The target is a RelE/ParE family toxin from a type II toxin-antitoxin system of an unclassified Stenotrophomonas. Its binding site is largely helical, with an adjoining strand and loops, and mixes hydrophobic and charged side chains.

Target sequence: MSNVSTDPCTVELTRNFTRNLSAIEVFLIEHASTEALHVLIRELTGTIVPNLELFPRMGRLLLSHPTRSVQGVQAVTRLSEKLNAIAELGELREYLTSDYLILYVLVNRTVSLLSIRHHQQTSFDMAGHWDAM

Starting antibody Fv: VH: DVQLQESGPSLVKPSQTLSLTCSVTGDSVRLWILSWIRKFPGNRLEYMGYVHWLGYQEYNPSLKSRISITRDTSKNQYYLDLNSVTTEDTATYYCANWNPDYWGQGTLVTVSA VL: DIVLTQSPATLSVTPGNSVSLSCRASQSVDFKLHWYQQKSHESPRLLIKYAEHLVSGIPSRFRGRGRGTRFRLSINSVETEDFGMYFCQQNYNLLRTFGGGTKLEIK

HC and LC mark the antibody's heavy and light chains, each numbered sequentially; residues without a chain label are the target's. All structures and changes in binding here are predicted, not measured. The parent sequence is the best design so far.

## Design 1

HC W32, in CDR-H1, rests against target L13, L44, T45, V49 and L113, while LC K32 hydrogen-bonds to the target's G46 backbone. True or false: HC W32D with LC K32R would favor binding?

Result: False; predicted binding is far worse, with no reliable pose. Burying aspartate among hydrophobic residues is a likely cost, though either mutation could contribute.

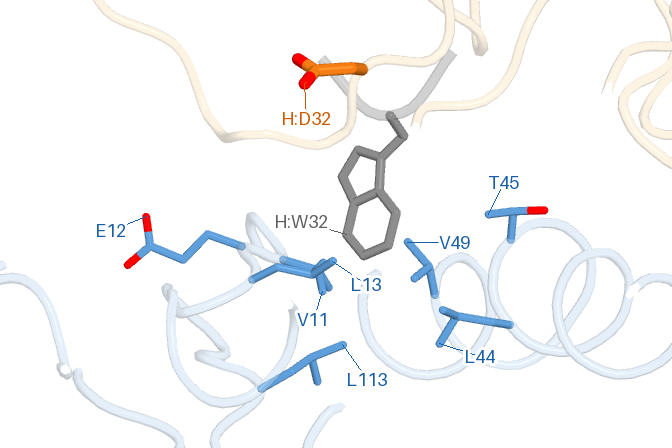
HC W32D near target L13, L44 and V49, with the old side chain gray, the new one orange and target residues blue. Dashes in these pictures mark polar contacts in a single prediction; the description keeps to bonds found in a majority of the models.

## Design 2

Framework residue LC K49 touches target P8 and forms a salt bridge with E53. LC Y50, in CDR-L2, lies against target P50 and L54 and hydrogen-bonds to E53. Does LC K49M with LC Y50L make a weaker or stronger partner?

Result: Much weaker, by prediction. Neither new side chain can keep those polar bonds to E53, which may explain the loss.

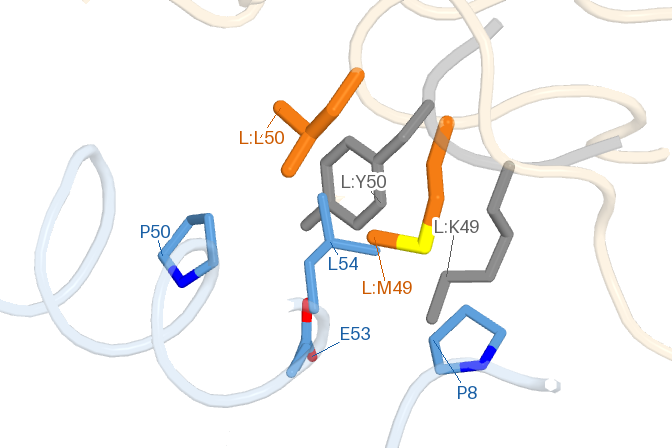
LC K49M and LC Y50L beside target P8, P50, E53 and L54.

## Design 3

In CDR-H1, HC R30 touches target T10 and E12, and HC W32 covers the hydrophobic patch around L13. Is HC R30H with HC W32M beneficial, detrimental or neutral?

Result: Detrimental to predicted binding. Methionine is hydrophobic but may be a poor substitute for a broad, rigid ring; the histidine's share is unknown.

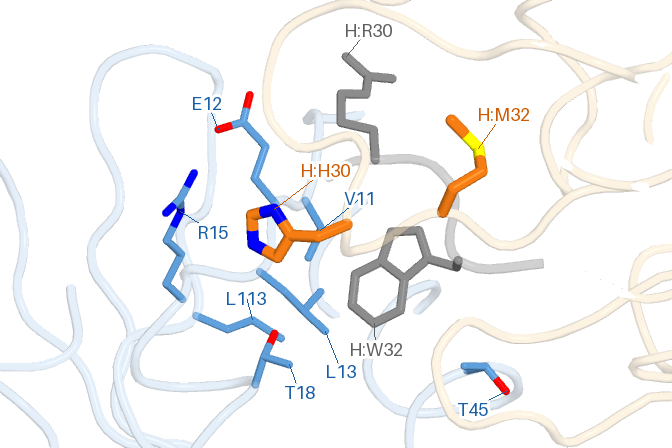
HC R30H and HC W32M near target E12, L13 and T45.

## Design 4

HC W32F alone puts a smaller aromatic ring where tryptophan meets target L13, L44 and V49. Is it tolerated without loss of affinity?

Result: No, predicted affinity falls, and the pose is uncertain. Aromatic character seems insufficient, suggesting that this patch needs tryptophan's size and shape.

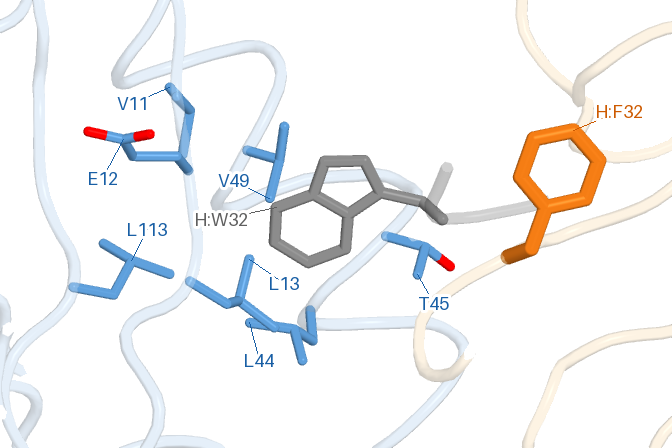
HC W32F with target L13, L44, T45 and V49.

## Design 5

LC Y50 contacts target P50, E53 and L54, while nearby LC E52 has no lasting partner. How does LC Y50M with LC E52V affect affinity?

Result: Computed affinity decreases sharply. Losing the tyrosine's ring and hydroxyl is the likelier cause, although the mutations are not separated.

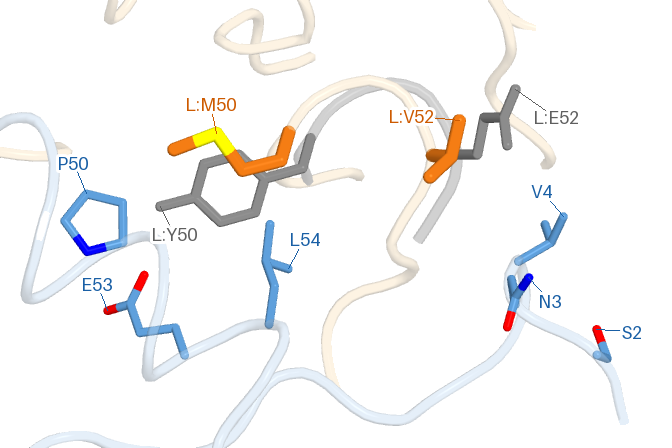
LC Y50M and LC E52V near target N3, P50, E53 and L54.

## Design 6

HC L54, in CDR-H2, touches target I41; HC N99, in CDR-H3, makes no consistent contact. True or false: HC L54T with HC N99K would favor binding?

Result: True in the prediction, and both mutations enter the parent sequence. HC T54 meets target E25 and L37, and HC K99 forms a salt bridge with E53. The pose shifts: HC V29 reaches R15, HC W32 trades V49 for L21, HC W53 leaves T18, and HC W98 leaves P50. The new charge pair plausibly helps, as may a small polar residue beside E25, but neither can be credited alone.

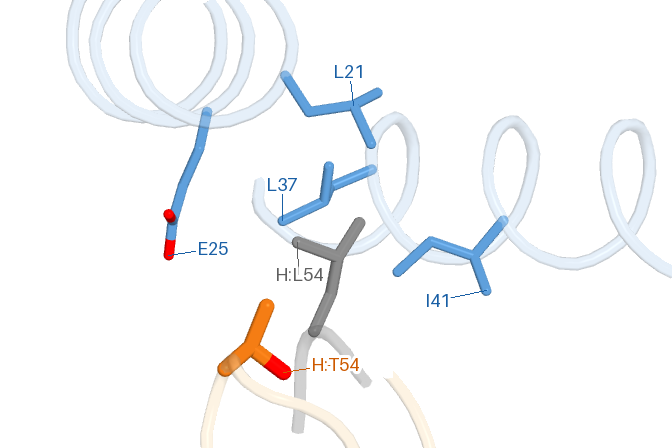
HC L54T among target L21, E25, L37 and I41.

## Design 7

LC F31, in CDR-L1, leans on target L54, which LC Y50 also touches along with P50 and E53. Does LC F31W with LC Y50T make a weaker or stronger partner?

Result: Far weaker, the prediction suggests. Threonine probably lacks tyrosine's reach, and tryptophan may crowd L54.

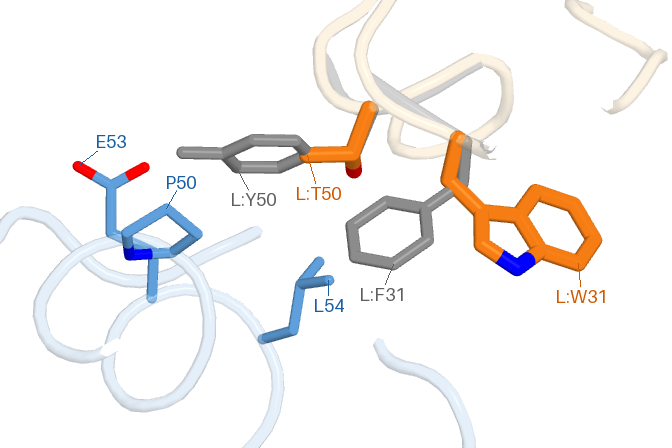
LC F31W and LC Y50T laid onto the parent's pose, beside target P50, E53 and L54.

## Design 8

HC R30 now forms a salt bridge with target E12, and LC Y50 keeps its hydrogen bond to E53. Which label fits HC R30K with LC Y50W: beneficial, detrimental or neutral?

Result: Strongly detrimental, as modelled. Charge and aromaticity are preserved, so shape or the missing tyrosine hydroxyl may be responsible.

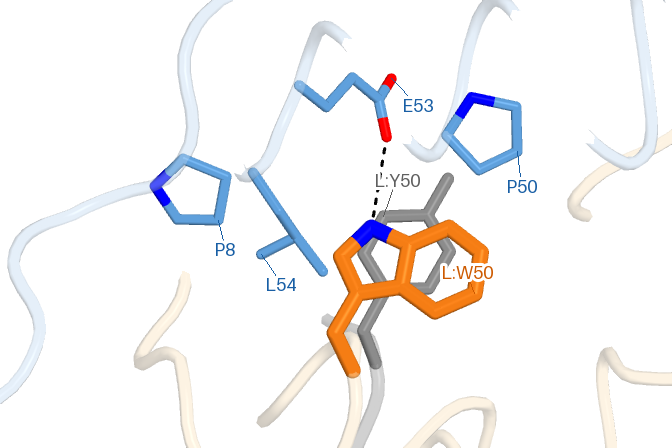
LC Y50W with target P8, P50, E53 and L54.

## Design 9

HC I33, in CDR-H1, only grazes target I41 and T45; LC S56, in CDR-L2, hydrogen-bonds through its backbone to D7. Is HC I33Q with LC S56G tolerated without loss of affinity?

Result: No, much of the predicted affinity is lost. The contacts do not explain why, though either mutation might unsettle its loop.

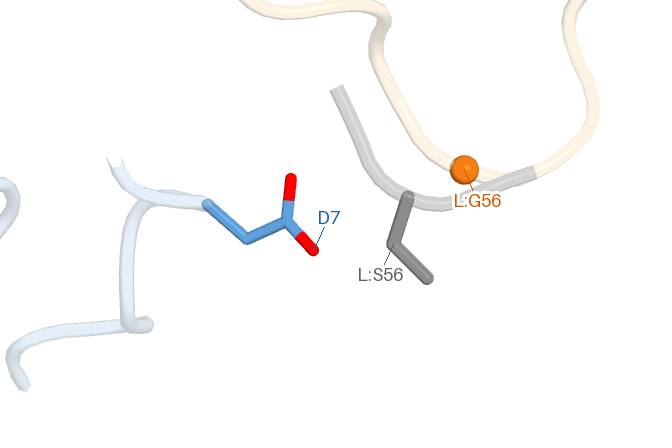
LC S56G beside target D7.

## Design 10

LC F31 rests on target L54, while LC L54, in CDR-L2, shares a backbone-to-backbone hydrogen bond with target T6. What does LC F31L with LC L54F do to affinity?

Result: Expected affinity drops steeply. Leucine may cover the target less well than the ring, or the new phenylalanine may distort CDR-L2.

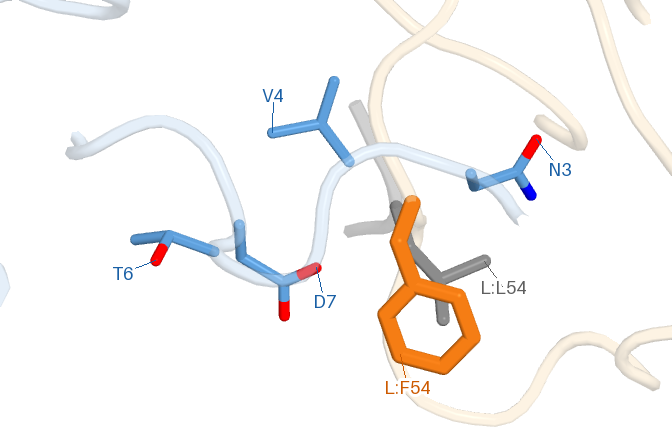
LC L54F near target N3, V4, T6 and D7.

## Design 11

HC W32 now sits among target L13, L21, I41, L44 and T45, and HC Y56, in CDR-H2, touches H38. True or false: HC W32R with HC Y56T would favor binding?

Result: False; modelled binding is heavily disfavored. Arginine's charge probably suits the hydrophobic patch poorly, and threonine may fall short of H38.

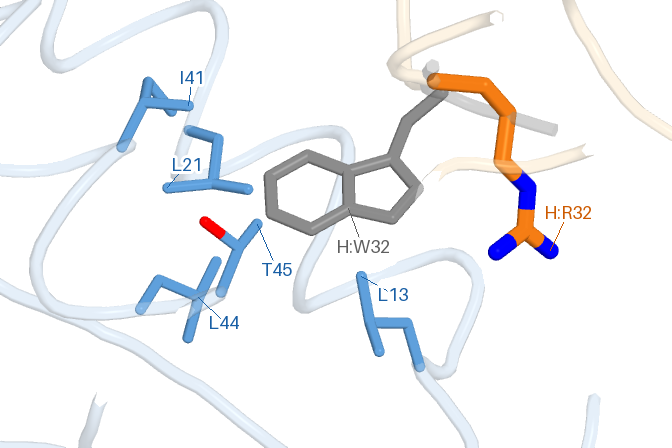
HC W32R among target L13, L21, I41, L44 and T45.

## Design 12

The same two rings, facing the hydrophobic patch and target H38, are replaced by HC W32I and HC Y56N. Is this variant a weaker or stronger partner?

Result: Much weaker, it appears from the model. Isoleucine adds no charge but likely underfills the patch, and losing HC Y56 may add to the cost.

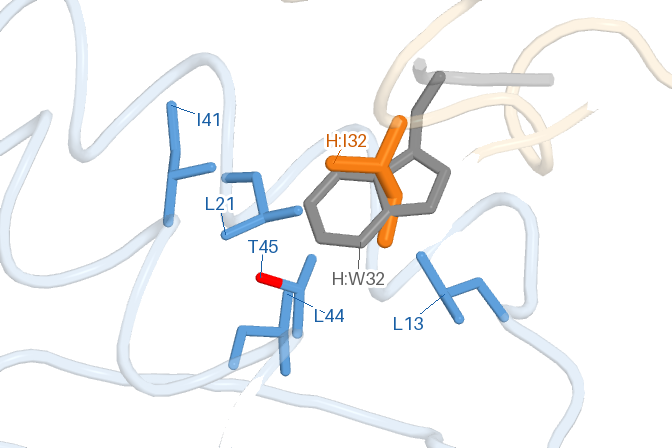
HC W32I facing target L13, L21, I41, L44 and T45.

## Design 13

LC Y50 spans target P50, E53 and L54, whereas LC L94, in CDR-L3, just brushes T45. Is LC Y50S with LC L94Q beneficial, detrimental or neutral?

Result: Highly detrimental to computed binding. Serine keeps a hydroxyl but is probably too short to replace tyrosine's contacts; the glutamine may also contribute.

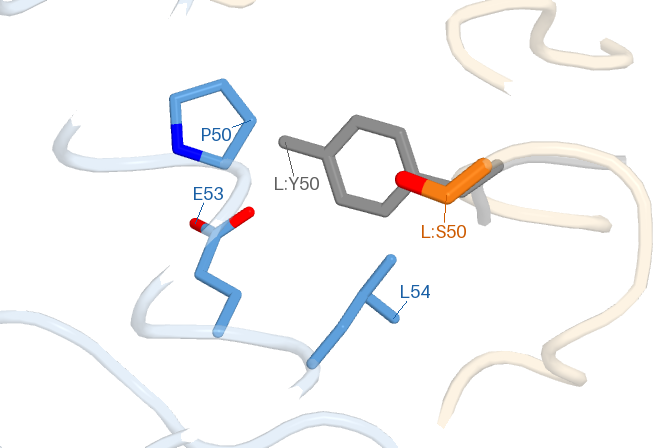
LC Y50S beside target P50, E53 and L54.

## Design 14

HC R30 lies against target E12 and pairs with its charge. Is HC R30S tolerated without loss of affinity?

Result: Yes, predicted affinity even improves, and the mutation joins the parent sequence. The serine has no persistent target contact, but HC W53 gains a hydrogen bond to E25. An exposed salt bridge can be worth little, and a smaller side chain may let the neighboring loops settle better.

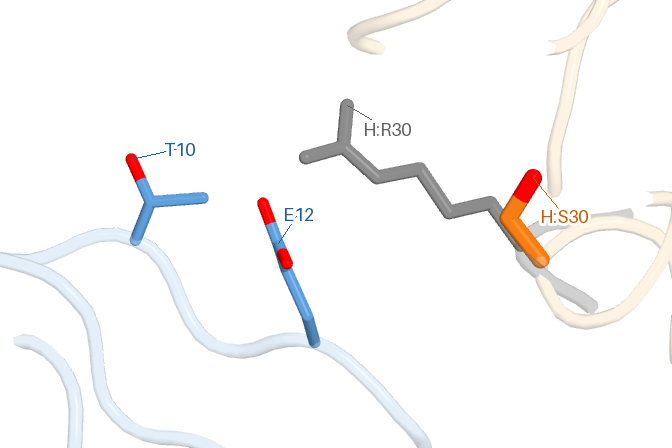
HC R30S near target T10 and E12.

## Design 15

HC D101, in CDR-H3, has no regular target contact, and LC S56 touches target D7. How does HC D101K with LC S56D affect affinity?

Result: Predicted affinity decreases greatly. The new aspartate may repel D7, and the charge reversal could disturb CDR-H3.

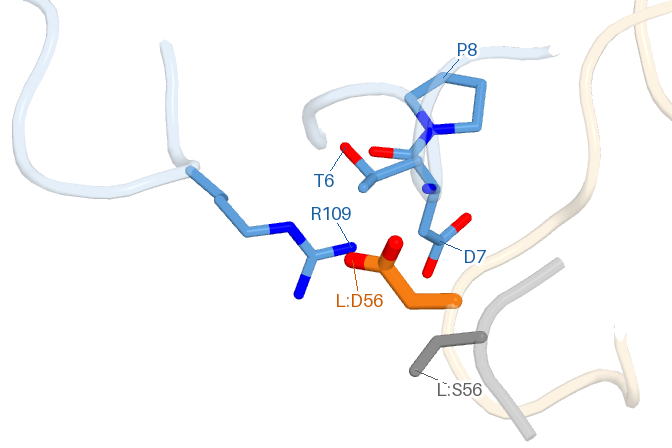
LC S56D laid onto the parent's pose, near target T6, D7, P8 and R109.

## Design 16

HC H52, in CDR-H2, contacts target I41, and LC E52 now hydrogen-bonds to target S2. True or false: HC H52L with LC E52W would favor binding?

Result: True, as predicted, and both mutations are carried forward. HC L52 keeps the I41 contact and LC W52 lies against N3, while HC W53 loses its hydrogen bond to E25. Leucine may suit nonpolar I41 better, and tryptophan offers a broad packing surface, but their separate effects are unknown.

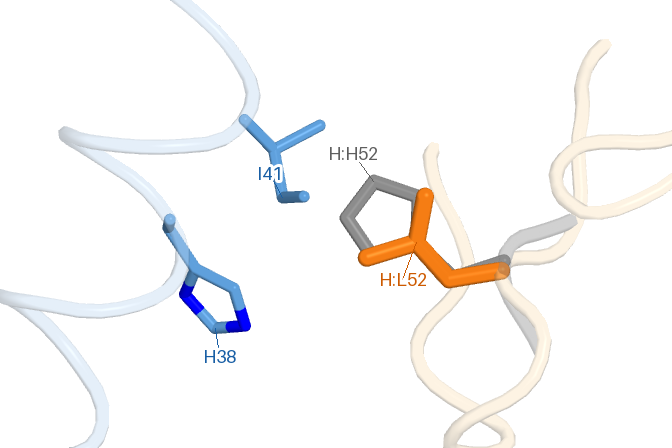
HC H52L beside target H38 and I41.

## Design 17

HC W98, in CDR-H3, covers target T45 and V49; LC H53, in CDR-L2, meets target P8 and L54. Is HC W98R with LC H53F tolerated without loss of affinity?

Result: No, computed affinity falls sharply. Arginine probably fits poorly beside V49, and phenylalanine lacks histidine's polar groups, but there is no dependable pose to check either idea.

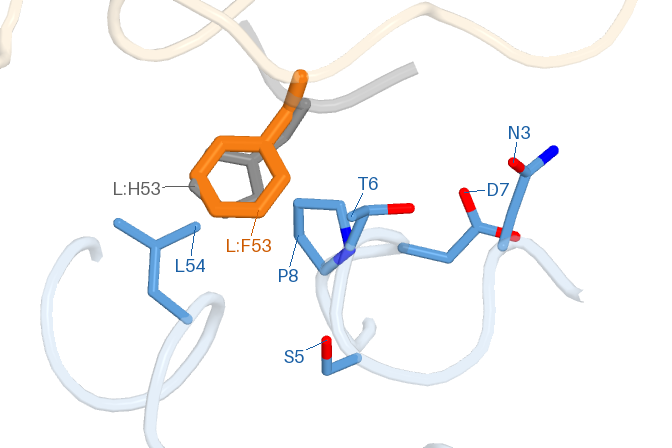
LC H53F near target T6, P8 and L54.

## The resulting antibody

Design 16 is the best overall, carrying HC R30S, HC H52L, HC L54T, HC N99K and LC E52W. Its predicted binding is far better than the start's, with moderate confidence in the modelled interface.

Final sequence: VH: DVQLQESGPSLVKPSQTLSLTCSVTGDSVSLWILSWIRKFPGNRLEYMGYVLWTGYQEYNPSLKSRISITRDTSKNQYYLDLNSVTTEDTATYYCANWKPDYWGQGTLVTVSA VL: DIVLTQSPATLSVTPGNSVSLSCRASQSVDFKLHWYQQKSHESPRLLIKYAWHLVSGIPSRFRGRGRGTRFRLSINSVETEDFGMYFCQQNYNLLRTFGGGTKLEIK

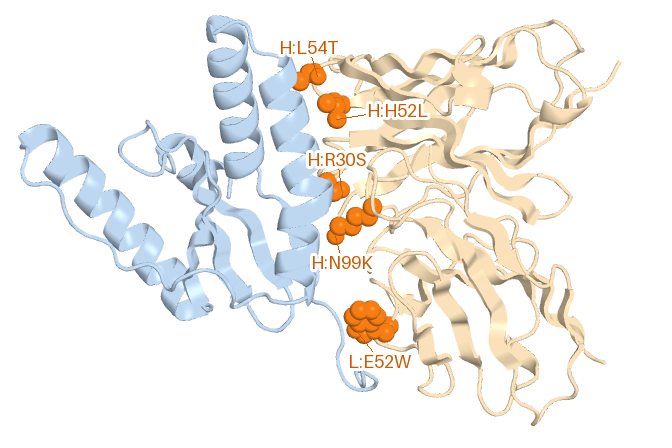
The final complex, with the target pale blue, the antibody pale orange and side chains that differ from the start as orange spheres.

## What does this target want from a binder?

The predictions favor tryptophan at HC 32, against target L13, L21, I41 and L44; even phenylalanine falls short. Around target E53, they favor tyrosine at LC 50 and lysines at LC 49 and HC 99, with HC W98 and LC F31 covering nearby hydrophobic surface. That evidence is less direct, since these positions change only in paired mutations.

The predictions also favor serine over arginine at HC 30 and, within their pairs, leucine at HC 52, threonine at HC 54 and tryptophan at LC 52. They argue against shrinking or charging the central aromatic residues, enlarging LC Y50, or placing an acidic side chain beside target D7.